The binder, a nanobody (VHH), covers a surface of a phage tail tube protein made of β-strands and their neighbouring loops. Exposed hydrophobic side chains are interspersed there with polar and charged groups, several of them acidic.

Target sequence: MTMYIGRAKITFDGTELDSAPGAKITLGGVKRTPVTTMYKVGYSESLVPATIECEIAVSDATPLETIRQIAGATVVFRTDIGKSWMVANAFVEDPLAITAKEGGKMTVKLTGDPAEAV

Starting binder sequence: QGQLVESGGGLVQPGGSLRLSCADAGDTFSENSHAWYRQAPGKERELVARIDNRGYAFYADFVKGRFTISRDNAKSTLYLQMNSLKPEDTAMYYCARFVRRGRLSAHAYWGQGTRVTVSA

Co-folded model of the target and the binder:
Amino acid sequence: MTMYIGRAKITFDGTELDSAPGAKITLGGVKRTPVTTMYKVGYSESLVPATIECEIAVSDATPLETIRQIAGATVVFRTDIGKSWMVANAFVEDPLAITAKEGGKMTVKLTGDPAEAV
Amino acid sequence: QGQLVESGGGLVQPGGSLRLSCADAGDTFSENSHAWYRQAPGKERELVARIDNRGYAFYADFVKGRFTISRDNAKSTLYLQMNSLKPEDTAMYYCARFVRRGRLSAHAYWGQGTRVTVSA
Repeated sequence: MTMYIGRAKITFDGTELDSAPGAKITLGGVKRTPVTTMYKVGYSESLVPATIECEIAVSDATPLETIRQIAGATVVFRTDIGKSWMVANAFVEDPLAITAKEGGKMTVKLTGDPAEAV
Repeated sequence: QGQLVESGGGLVQPGGSLRLSCADAGDTFSENSHAWYRQAPGKERELVARIDNRGYAFYADFVKGRFTISRDNAKSTLYLQMNSLKPEDTAMYYCARFVRRGRLSAHAYWGQGTRVTVSA
């Protein structure tokens, strides 16, 4: 039986984020950029970070200050099909913004070293 | 070069234990993250455990609960305590040191490895 990805669980330093469906990981690693001349096509290489983007349901149990202070954390993105990635040295780049309304959520973007399958 | 030296590998029966050591002669030991990786024949190298400069330990799902990563900053030595060993744990085990050289510039330094064989 083939299983397809549906949901992901995100932790930072072992603490689970209460993330909404639709969390996204960009694995990072080597990026190759085409270099075209009049006579041939080659490429250049660069290293790009991993990113994890998610929306967090905010409740009285949400560790907002801990999330705000993420710098140098170990983040794990676990899928419901058994595939998981670890992102080392992760940090939150942008100030957090919370909308105070019914069903309000907070978008969190974590950035770190290129992802490793775990 | 050759700044990381693993030891403690060997042949052990299923259910047995081994303790791997990695001497890291670098003078910034406590400031770096360290890890154990393994590579079985015909397979890709895979992370076993990582410990960062804060002391936070992360374990791959397949070894969590059986292995413990630790380090002794005074001795500049990384350890992996391996319990309840299974035949599928048979591999070359490598220690690694990760040195930050910029925002995304982490460089890995590798030891030569120590062999672990688990067989009846």

All structures and effects described here come from computational prediction, and none is measured. Residues are numbered sequentially along each chain, without an antibody numbering scheme. Every replacement is in the binder, and each mutant is made from and compared with the template, meaning the best design up to that point.

## Mutant 1: p.Phe58Leu

Phe58 in CDR2 rests against target Thr74, Val76, Met86 and Val118, a largely hydrophobic patch. Replacing it with leucine is predicted to weaken binding greatly. The mutant has no reliable placement on the target, so its contacts cannot be read. Because leucine is also hydrophobic, the patch probably requires the size or flat shape of the ring as well.

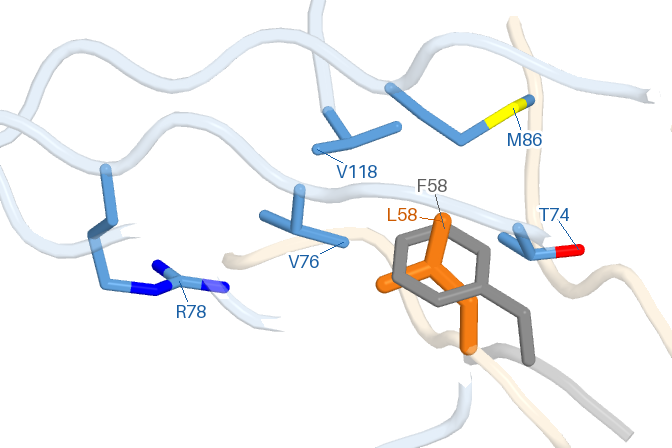
The p.Phe58Leu site, with the old side chain in gray, the new one in orange, and target Thr74, Val76, Arg78, Met86 and Val118 in blue. In every panel, a dashed line is a polar contact in that particular model; a bond that most other predictions lack is treated as absent in the text.

## Mutant 2: p.Arg54Leu

Arg54 in CDR2 forms a salt bridge with target Asp13 and a hydrogen bond to the backbone of target Gly72. Leucine here pushes predicted binding sharply downward. No dependable binding mode emerges. Leucine has neither a charge nor a side-chain donor, and losing both polar interactions is the likely cause.

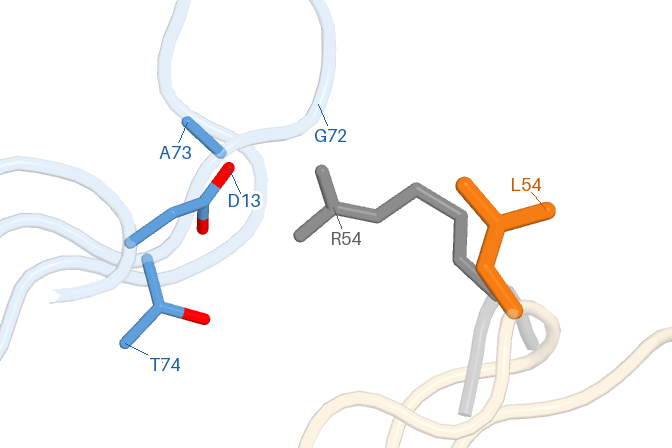
The p.Arg54Leu mutant overlaid on the template's pose, beside target Asp13, Gly72, Ala73 and Thr74.

## Mutant 3: p.Tyr56Phe

Tyr56 in CDR2 lies against target Asp13 and Thr74 and hydrogen-bonds to the backbone of target Gly14. In terms of predicted binding, the phenylalanine mutant is impaired. Its position on the target is uncertain, but since only the hydroxyl is removed, the bond to the target backbone may well be what is missed.

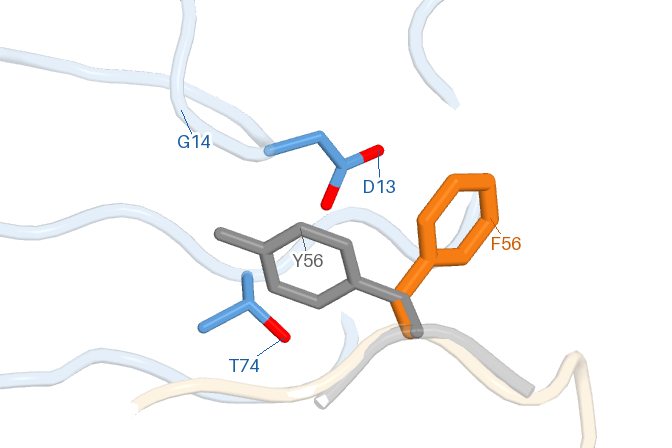
The p.Tyr56Phe replacement with target Asp13, Gly14 and Thr74.

## Mutant 4: p.Ala106Ser

Ala106 in CDR3 only grazes target Asp113. The binder bearing serine here is expected to hold the target about as well as the template, and the replacement is not kept. Serine makes the same marginal contact, so its hydroxyl appears to find no useful partner.

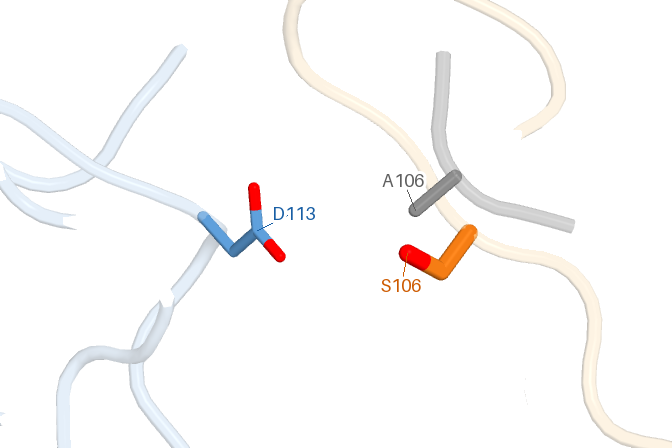
The p.Ala106Ser replacement near target Asp113.

## Mutant 5: p.Ser33Asp

Ser33 in CDR1 has no consistent contact with the target. Replacing it with aspartate is predicted to strengthen binding, and this mutant becomes the template. Binder Asp33 forms a hydrogen bond with target Asn89, probably because the longer side chain reaches a donor that serine cannot.

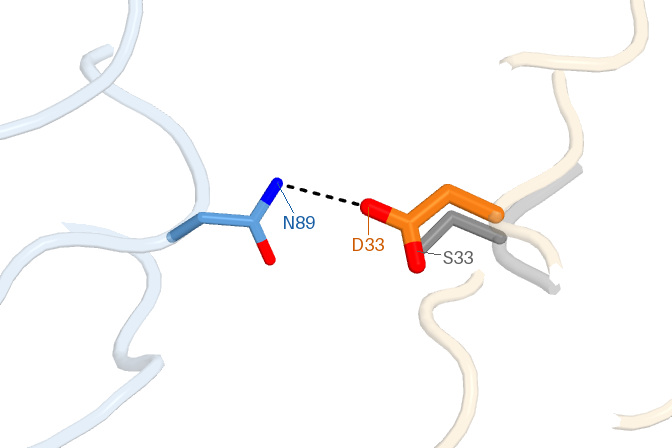
The p.Ser33Asp replacement with target Asn89.

## Mutant 6: p.Arg50Val

Arg50 in CDR2 makes only light contact with target Met86, Ala88, Asn89 and Asp113. Valine drives computed binding steeply down. The complex cannot be modelled with confidence, and the slight original contacts do not explain so large a loss. Arginine might support neighbouring binder side chains or offset nearby negative charge.

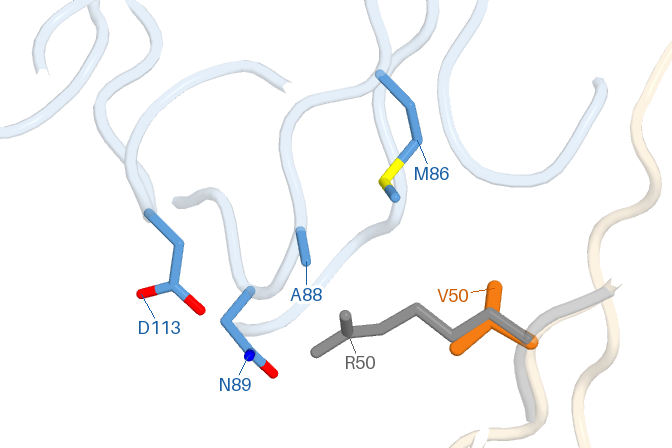
The p.Arg50Val mutant superimposed on the template's pose, with target Met86, Ala88, Asn89 and Asp113.

## Mutant 7: p.Leu104Tyr

In the current template, Leu104 in CDR3 sits against target Pro49 and Phe91. Predicted binding is improved in the tyrosine mutant, which becomes the template and retains Asp33. Binder Tyr104 preserves both contacts and also reaches target Thr111. Aromatic rings pack well against proline and phenylalanine, and the larger side chain probably covers this patch more fully.

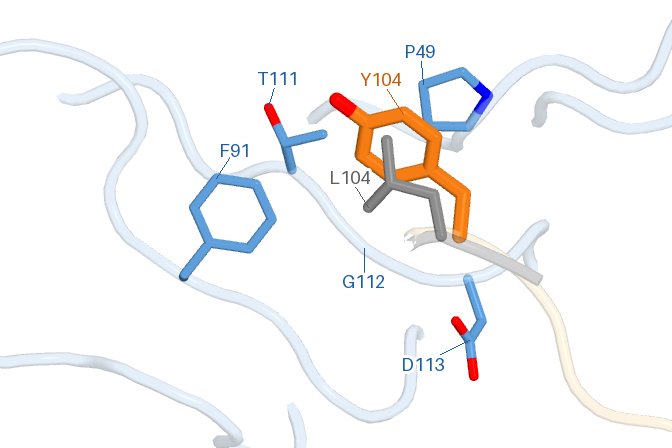
The p.Leu104Tyr replacement among target Pro49, Phe91, Thr111, Gly112 and Asp113.

## Mutant 8: p.Tyr104Gly

This replacement removes the binder side chain that spans target Pro49, Phe91 and Thr111. The binder bearing glycine is predicted to attach far more weakly than the template. Gly104 merely brushes target Phe91, Gly112, Asp113 and Pro114. Lost packing is the likely reason, perhaps compounded by a more flexible CDR3.

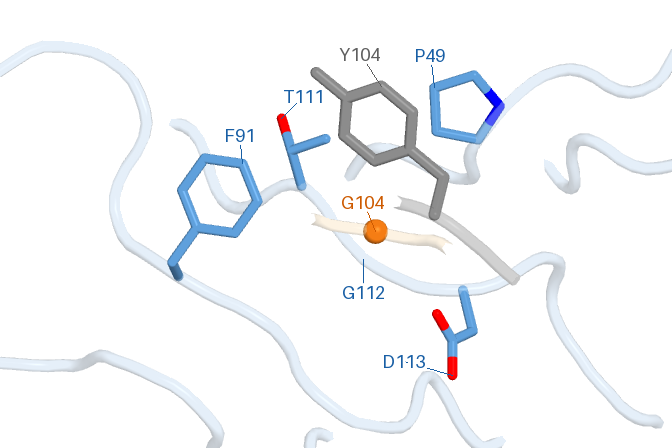
The p.Tyr104Gly site with target Pro49, Phe91, Thr111, Gly112 and Asp113.

## Mutant 9: p.Arg54Phe

An aromatic ring takes the place of binder Arg54, the partner of target Asp13 and the Gly72 backbone. The replacement severely weakens modelled binding. No trustworthy arrangement of the complex results. As with leucine, hydrophobic bulk seems unable to stand in for a charged hydrogen-bond donor.

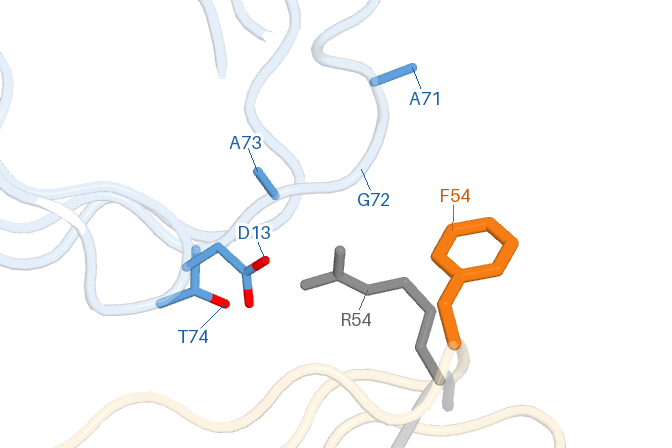
The p.Arg54Phe replacement beside target Asp13, Ala71, Gly72, Ala73 and Thr74.

## Mutant 10: p.Phe58Val

Binder Phe58, which covers target Thr74, Val76, Met86 and Val118, is changed to the smaller valine. This moves predicted binding downward. Val58 still meets target Thr74, Val76 and Met86 but no longer reaches Val118. Elsewhere, binder Asp61 gains a backbone-to-backbone hydrogen bond with target Val118, while binder Asp33 loses its bond to target Asn89. Together with the leucine result, this suggests that smaller aliphatic side chains fit the patch less well than the ring, although size alone does not explain why leucine fares worse.

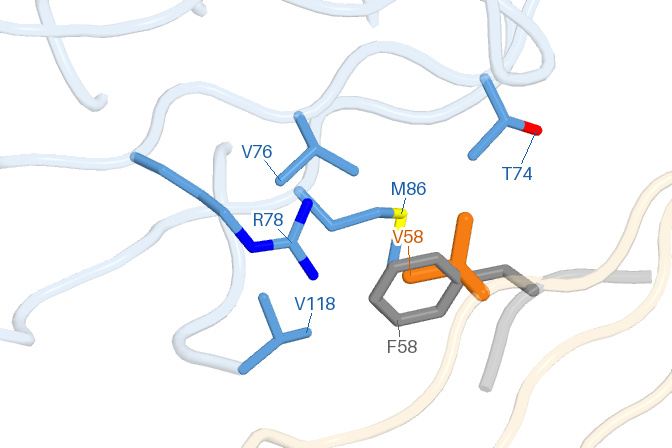
The p.Phe58Val replacement with target Thr74, Val76, Arg78, Met86 and Val118.

## Mutant 11: p.Tyr104Lys

Lysine replaces the binder ring that lies on target Pro49, Phe91 and Thr111. As to binding, the mutant is computed to be impaired. Lys104 keeps only the contact with target Pro49, although binder Arg103 now leans on target Phe91. A narrow, flexible chain with a charged tip is probably a poor match for this broad, mostly nonpolar surface.

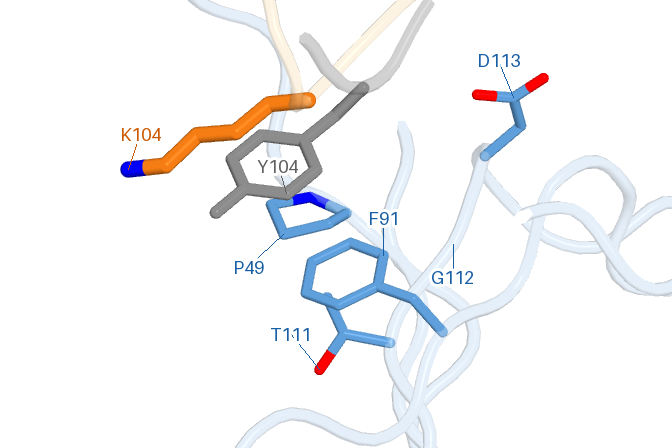
The p.Tyr104Lys site beside target Pro49, Phe91, Thr111, Gly112 and Asp113.

## Mutant 12: p.Arg54Thr

A small polar residue replaces binder Arg54, which engages target Asp13 and Gly72. The binder carrying threonine is expected to hold the target much less well than the template. Its docking is again unresolved. Polarity alone appears insufficient, and the leucine, phenylalanine and threonine results all point to a need for arginine's charge and reach.

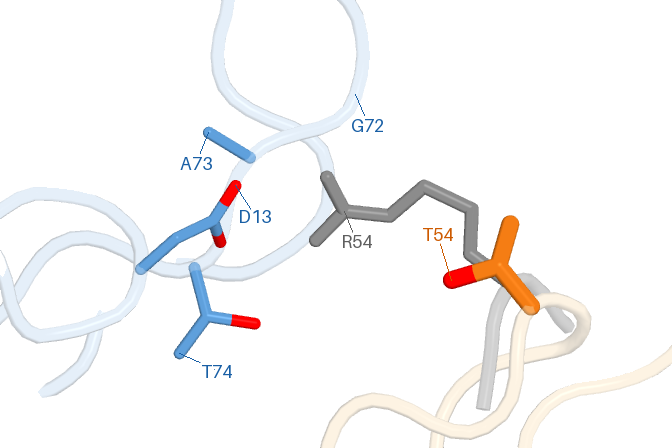
The p.Arg54Thr mutant laid over the template's pose, with target Asp13, Gly72, Ala73 and Thr74.

## Mutant 13: p.Tyr104Val

Binder Tyr104, in contact with target Pro49, Phe91 and Thr111, is exchanged for a short, branched hydrophobic residue. The replacement is predicted to weaken binding. Val104 settles against target Leu47, Pro49 and Pro114, giving up Phe91 and Thr111. Target Asp113 gains a salt bridge with binder Arg50 and a hydrogen bond with binder Ser105, but also comes close to the like charge of binder Asp33. The new interactions apparently do not make up for this repulsion and the missing ring.

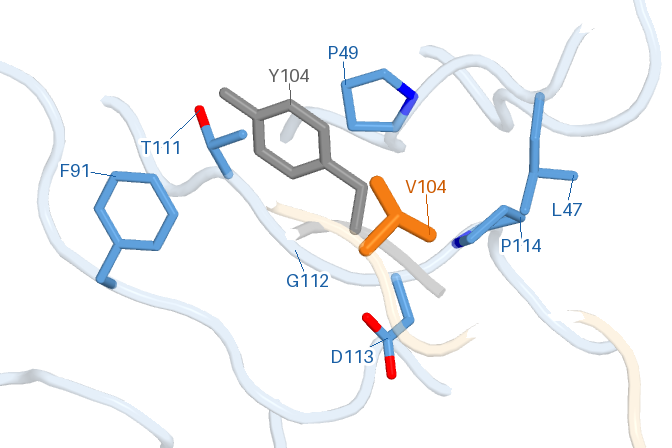
The p.Tyr104Val replacement among target Leu47, Pro49, Phe91, Thr111, Asp113 and Pro114.

## Mutant 14: p.Arg103Lys

Arg103 in CDR3 makes only glancing contact with target Asp113. Lysine moves predicted binding in neither direction to any real extent, and the template stays. Lys103 has no persistent target contact, consistent with a position that contributes little to the interface.

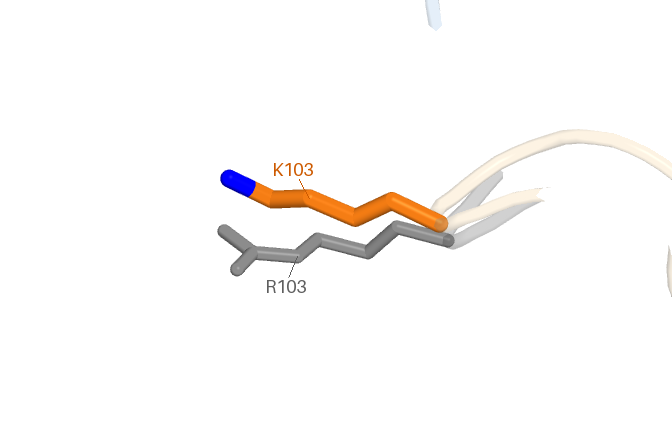
The p.Arg103Lys site, with no target residue near enough to be drawn.

## Mutant 15: p.Asp52Asn

Asp52 in CDR2 holds its negative charge close to that of target Asp13. Modelled binding is improved in the asparagine mutant, which becomes the template and carries Asp33 and Tyr104 forward. Binder Asn52 hydrogen-bonds to target Asp13 and Thr74. The amide probably helps by removing a repulsion and supplying a donor with almost no change of shape.

The surrounding contacts also shift. Binder Arg54 switches its hydrogen bond from the backbone of target Gly72 to that of Ala71, binder Tyr56 gains packing against target Gly14, and binder Arg100 comes to rest on target Asn89. Binder Phe58 loses contact with target Thr74, and binder Asp33 loses its bond to target Asn89, so that bond appears dispensable in this setting.

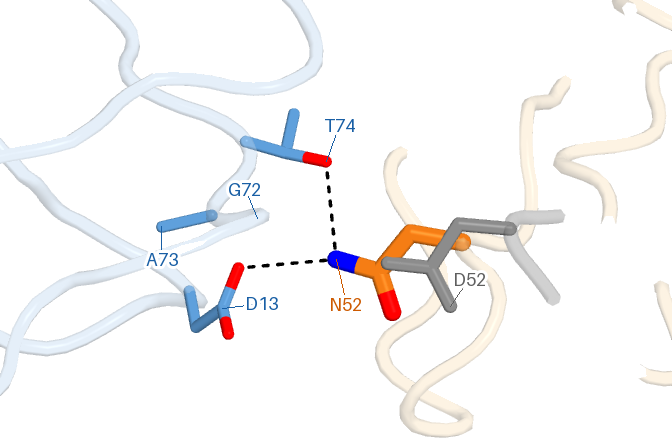
The p.Asp52Asn replacement with target Asp13, Gly72, Ala73 and Thr74.

## Mutant 16: p.Asn52Thr

Threonine replaces the binder amide that bonds to target Asp13 and Thr74. This binder is predicted to adhere far less well than the template. It adopts no well-defined position on the target. Since threonine is also neutral and polar, removing the charge is evidently not enough; its shorter, β-branched side chain probably cannot reproduce the amide's bonding geometry.

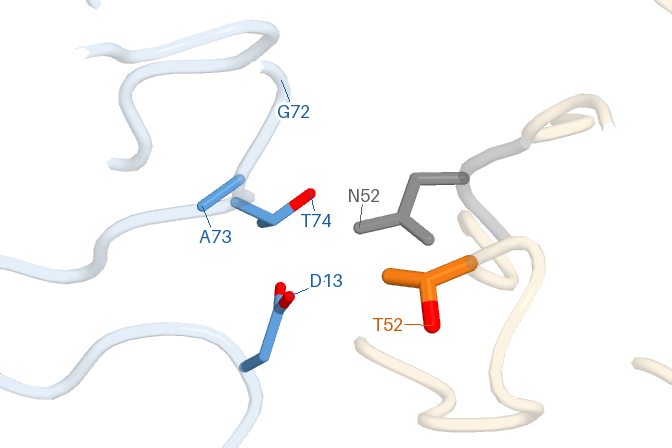
The p.Asn52Thr site beside target Asp13, Gly72, Ala73 and Thr74.

## Mutant 17: p.Arg103Ile

In the current template, binder Arg103 skims target Asn89 and Phe91. Replacing it with isoleucine leaves predicted binding essentially as it is, and the change is not retained. Ile103 makes only faint contact with target Asn89, Phe91 and Asp113. Tolerance of both lysine and isoleucine suggests that neither charge nor shape matters much here.

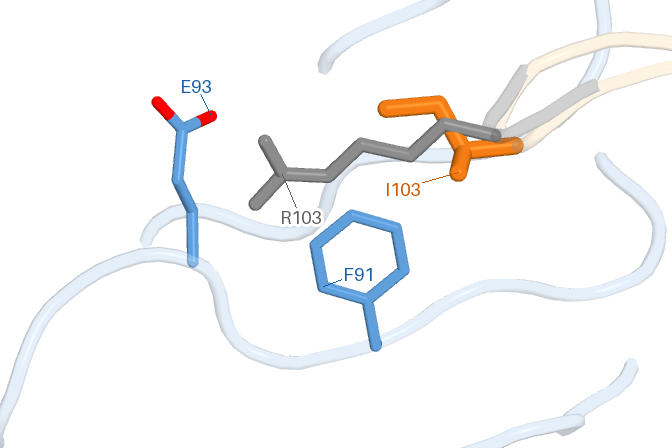
The p.Arg103Ile replacement near target Phe91 and Glu93.

## Mutant 18: p.Tyr56Thr

Binder Tyr56 now lies across target Asp13, Gly14 and Thr74. Threonine lowers computed binding greatly. Thr56 retains only the contact with target Asp13, and binder Asn52 loses its hydrogen bonds to target Asp13 and Thr74. New packing of binder Leu47 on target Val118 and a restored bond from binder Arg54 to the target Gly72 backbone do not compensate. The ring may both cover the target and keep binder Asn52 aligned; given the phenylalanine result, ring and hydroxyl both seem to count.

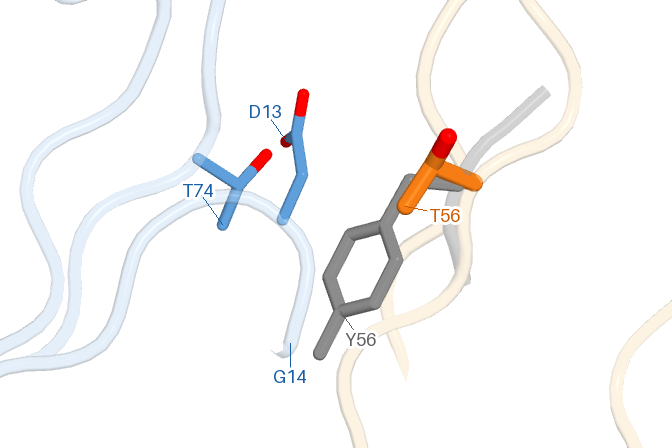
The p.Tyr56Thr replacement with target Asp13, Gly14 and Thr74.

## Mutant 19: p.Ser105Ile

Ser105 in CDR3 hydrogen-bonds through its backbone to target Asp113. Predicted binding is about unchanged in the isoleucine mutant, which is not carried forward. Ile105 nestles against target Leu47, Val48, Pro49 and Pro114, and the backbone bond to target Asp113 now comes from binder Ala106. Binder Arg50 and Phe58 gain packing on target Ala88 and Thr74, respectively. However, binder Arg100 loses both its contact with target Asn89 and its salt bridge with target Asp113, so gains and losses plausibly cancel.

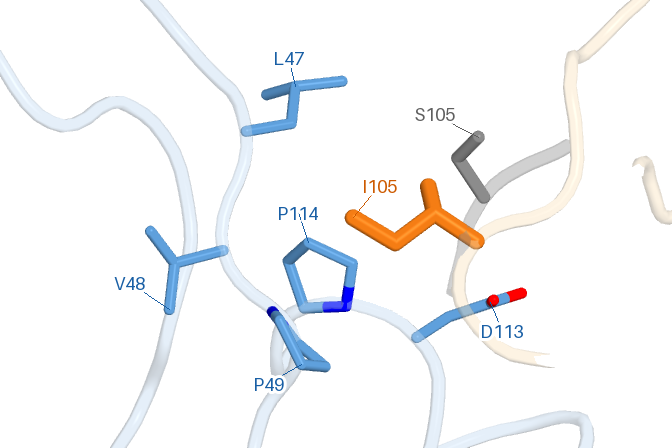
The p.Ser105Ile replacement among target Leu47, Val48, Pro49, Asp113 and Pro114.

## The resulting design

The best design overall is mutant 15, which combines p.Ser33Asp, p.Asp52Asn and p.Leu104Tyr. It is predicted to bind far better than the starting nanobody, although confidence in its modelled interface is only moderate.

Final binder sequence: QGQLVESGGGLVQPGGSLRLSCADAGDTFSENDHAWYRQAPGKERELVARINNRGYAFYADFVKGRFTISRDNAKSTLYLQMNSLKPEDTAMYYCARFVRRGRYSAHAYWGQGTRVTVSA

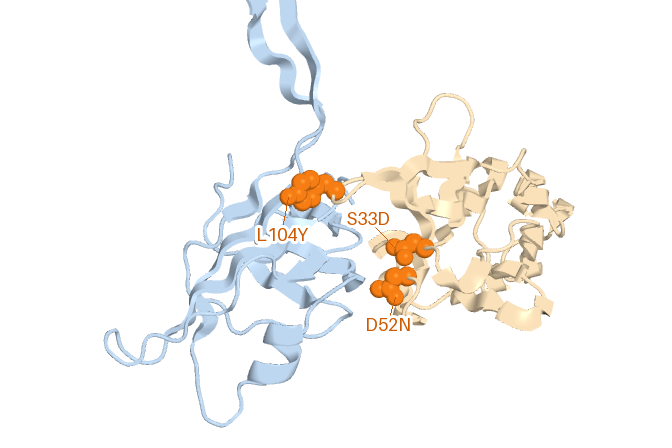
The whole final complex, with the target in pale blue, the binder in pale orange and the side chains that differ from the start as orange spheres.

## What the target wants from a binder

Around target Asp13, the predictions favor a precise set of CDR2 side chains: a neutral amide at binder position 52, arginine at 54 and tyrosine at 56. They also favor an aromatic ring on each hydrophobic patch, with binder Phe58 on target Val76, Met86 and Val118, and binder Tyr104 on target Pro49, Phe91 and Thr111. Binder Arg50, which ends up against target Met86, is strongly preferred to valine. Aspartate is favored over serine at binder position 33, although its hydrogen bond is absent from the final model.

The final interface also pairs binder Tyr37 with target Glu116, binder Asp61 with target Arg78, and binder Arg100 with target Asp113, but no mutant tests these positions directly. Binder positions 103, 105 and 106 tolerate the replacements tried, without clear gain.

The predictions disfavor a negative charge facing target Asp13 and, in the binder, threonine at 52, uncharged residues at 54, loss of either ring or hydroxyl at 56, and nonaromatic residues at 58 or 104.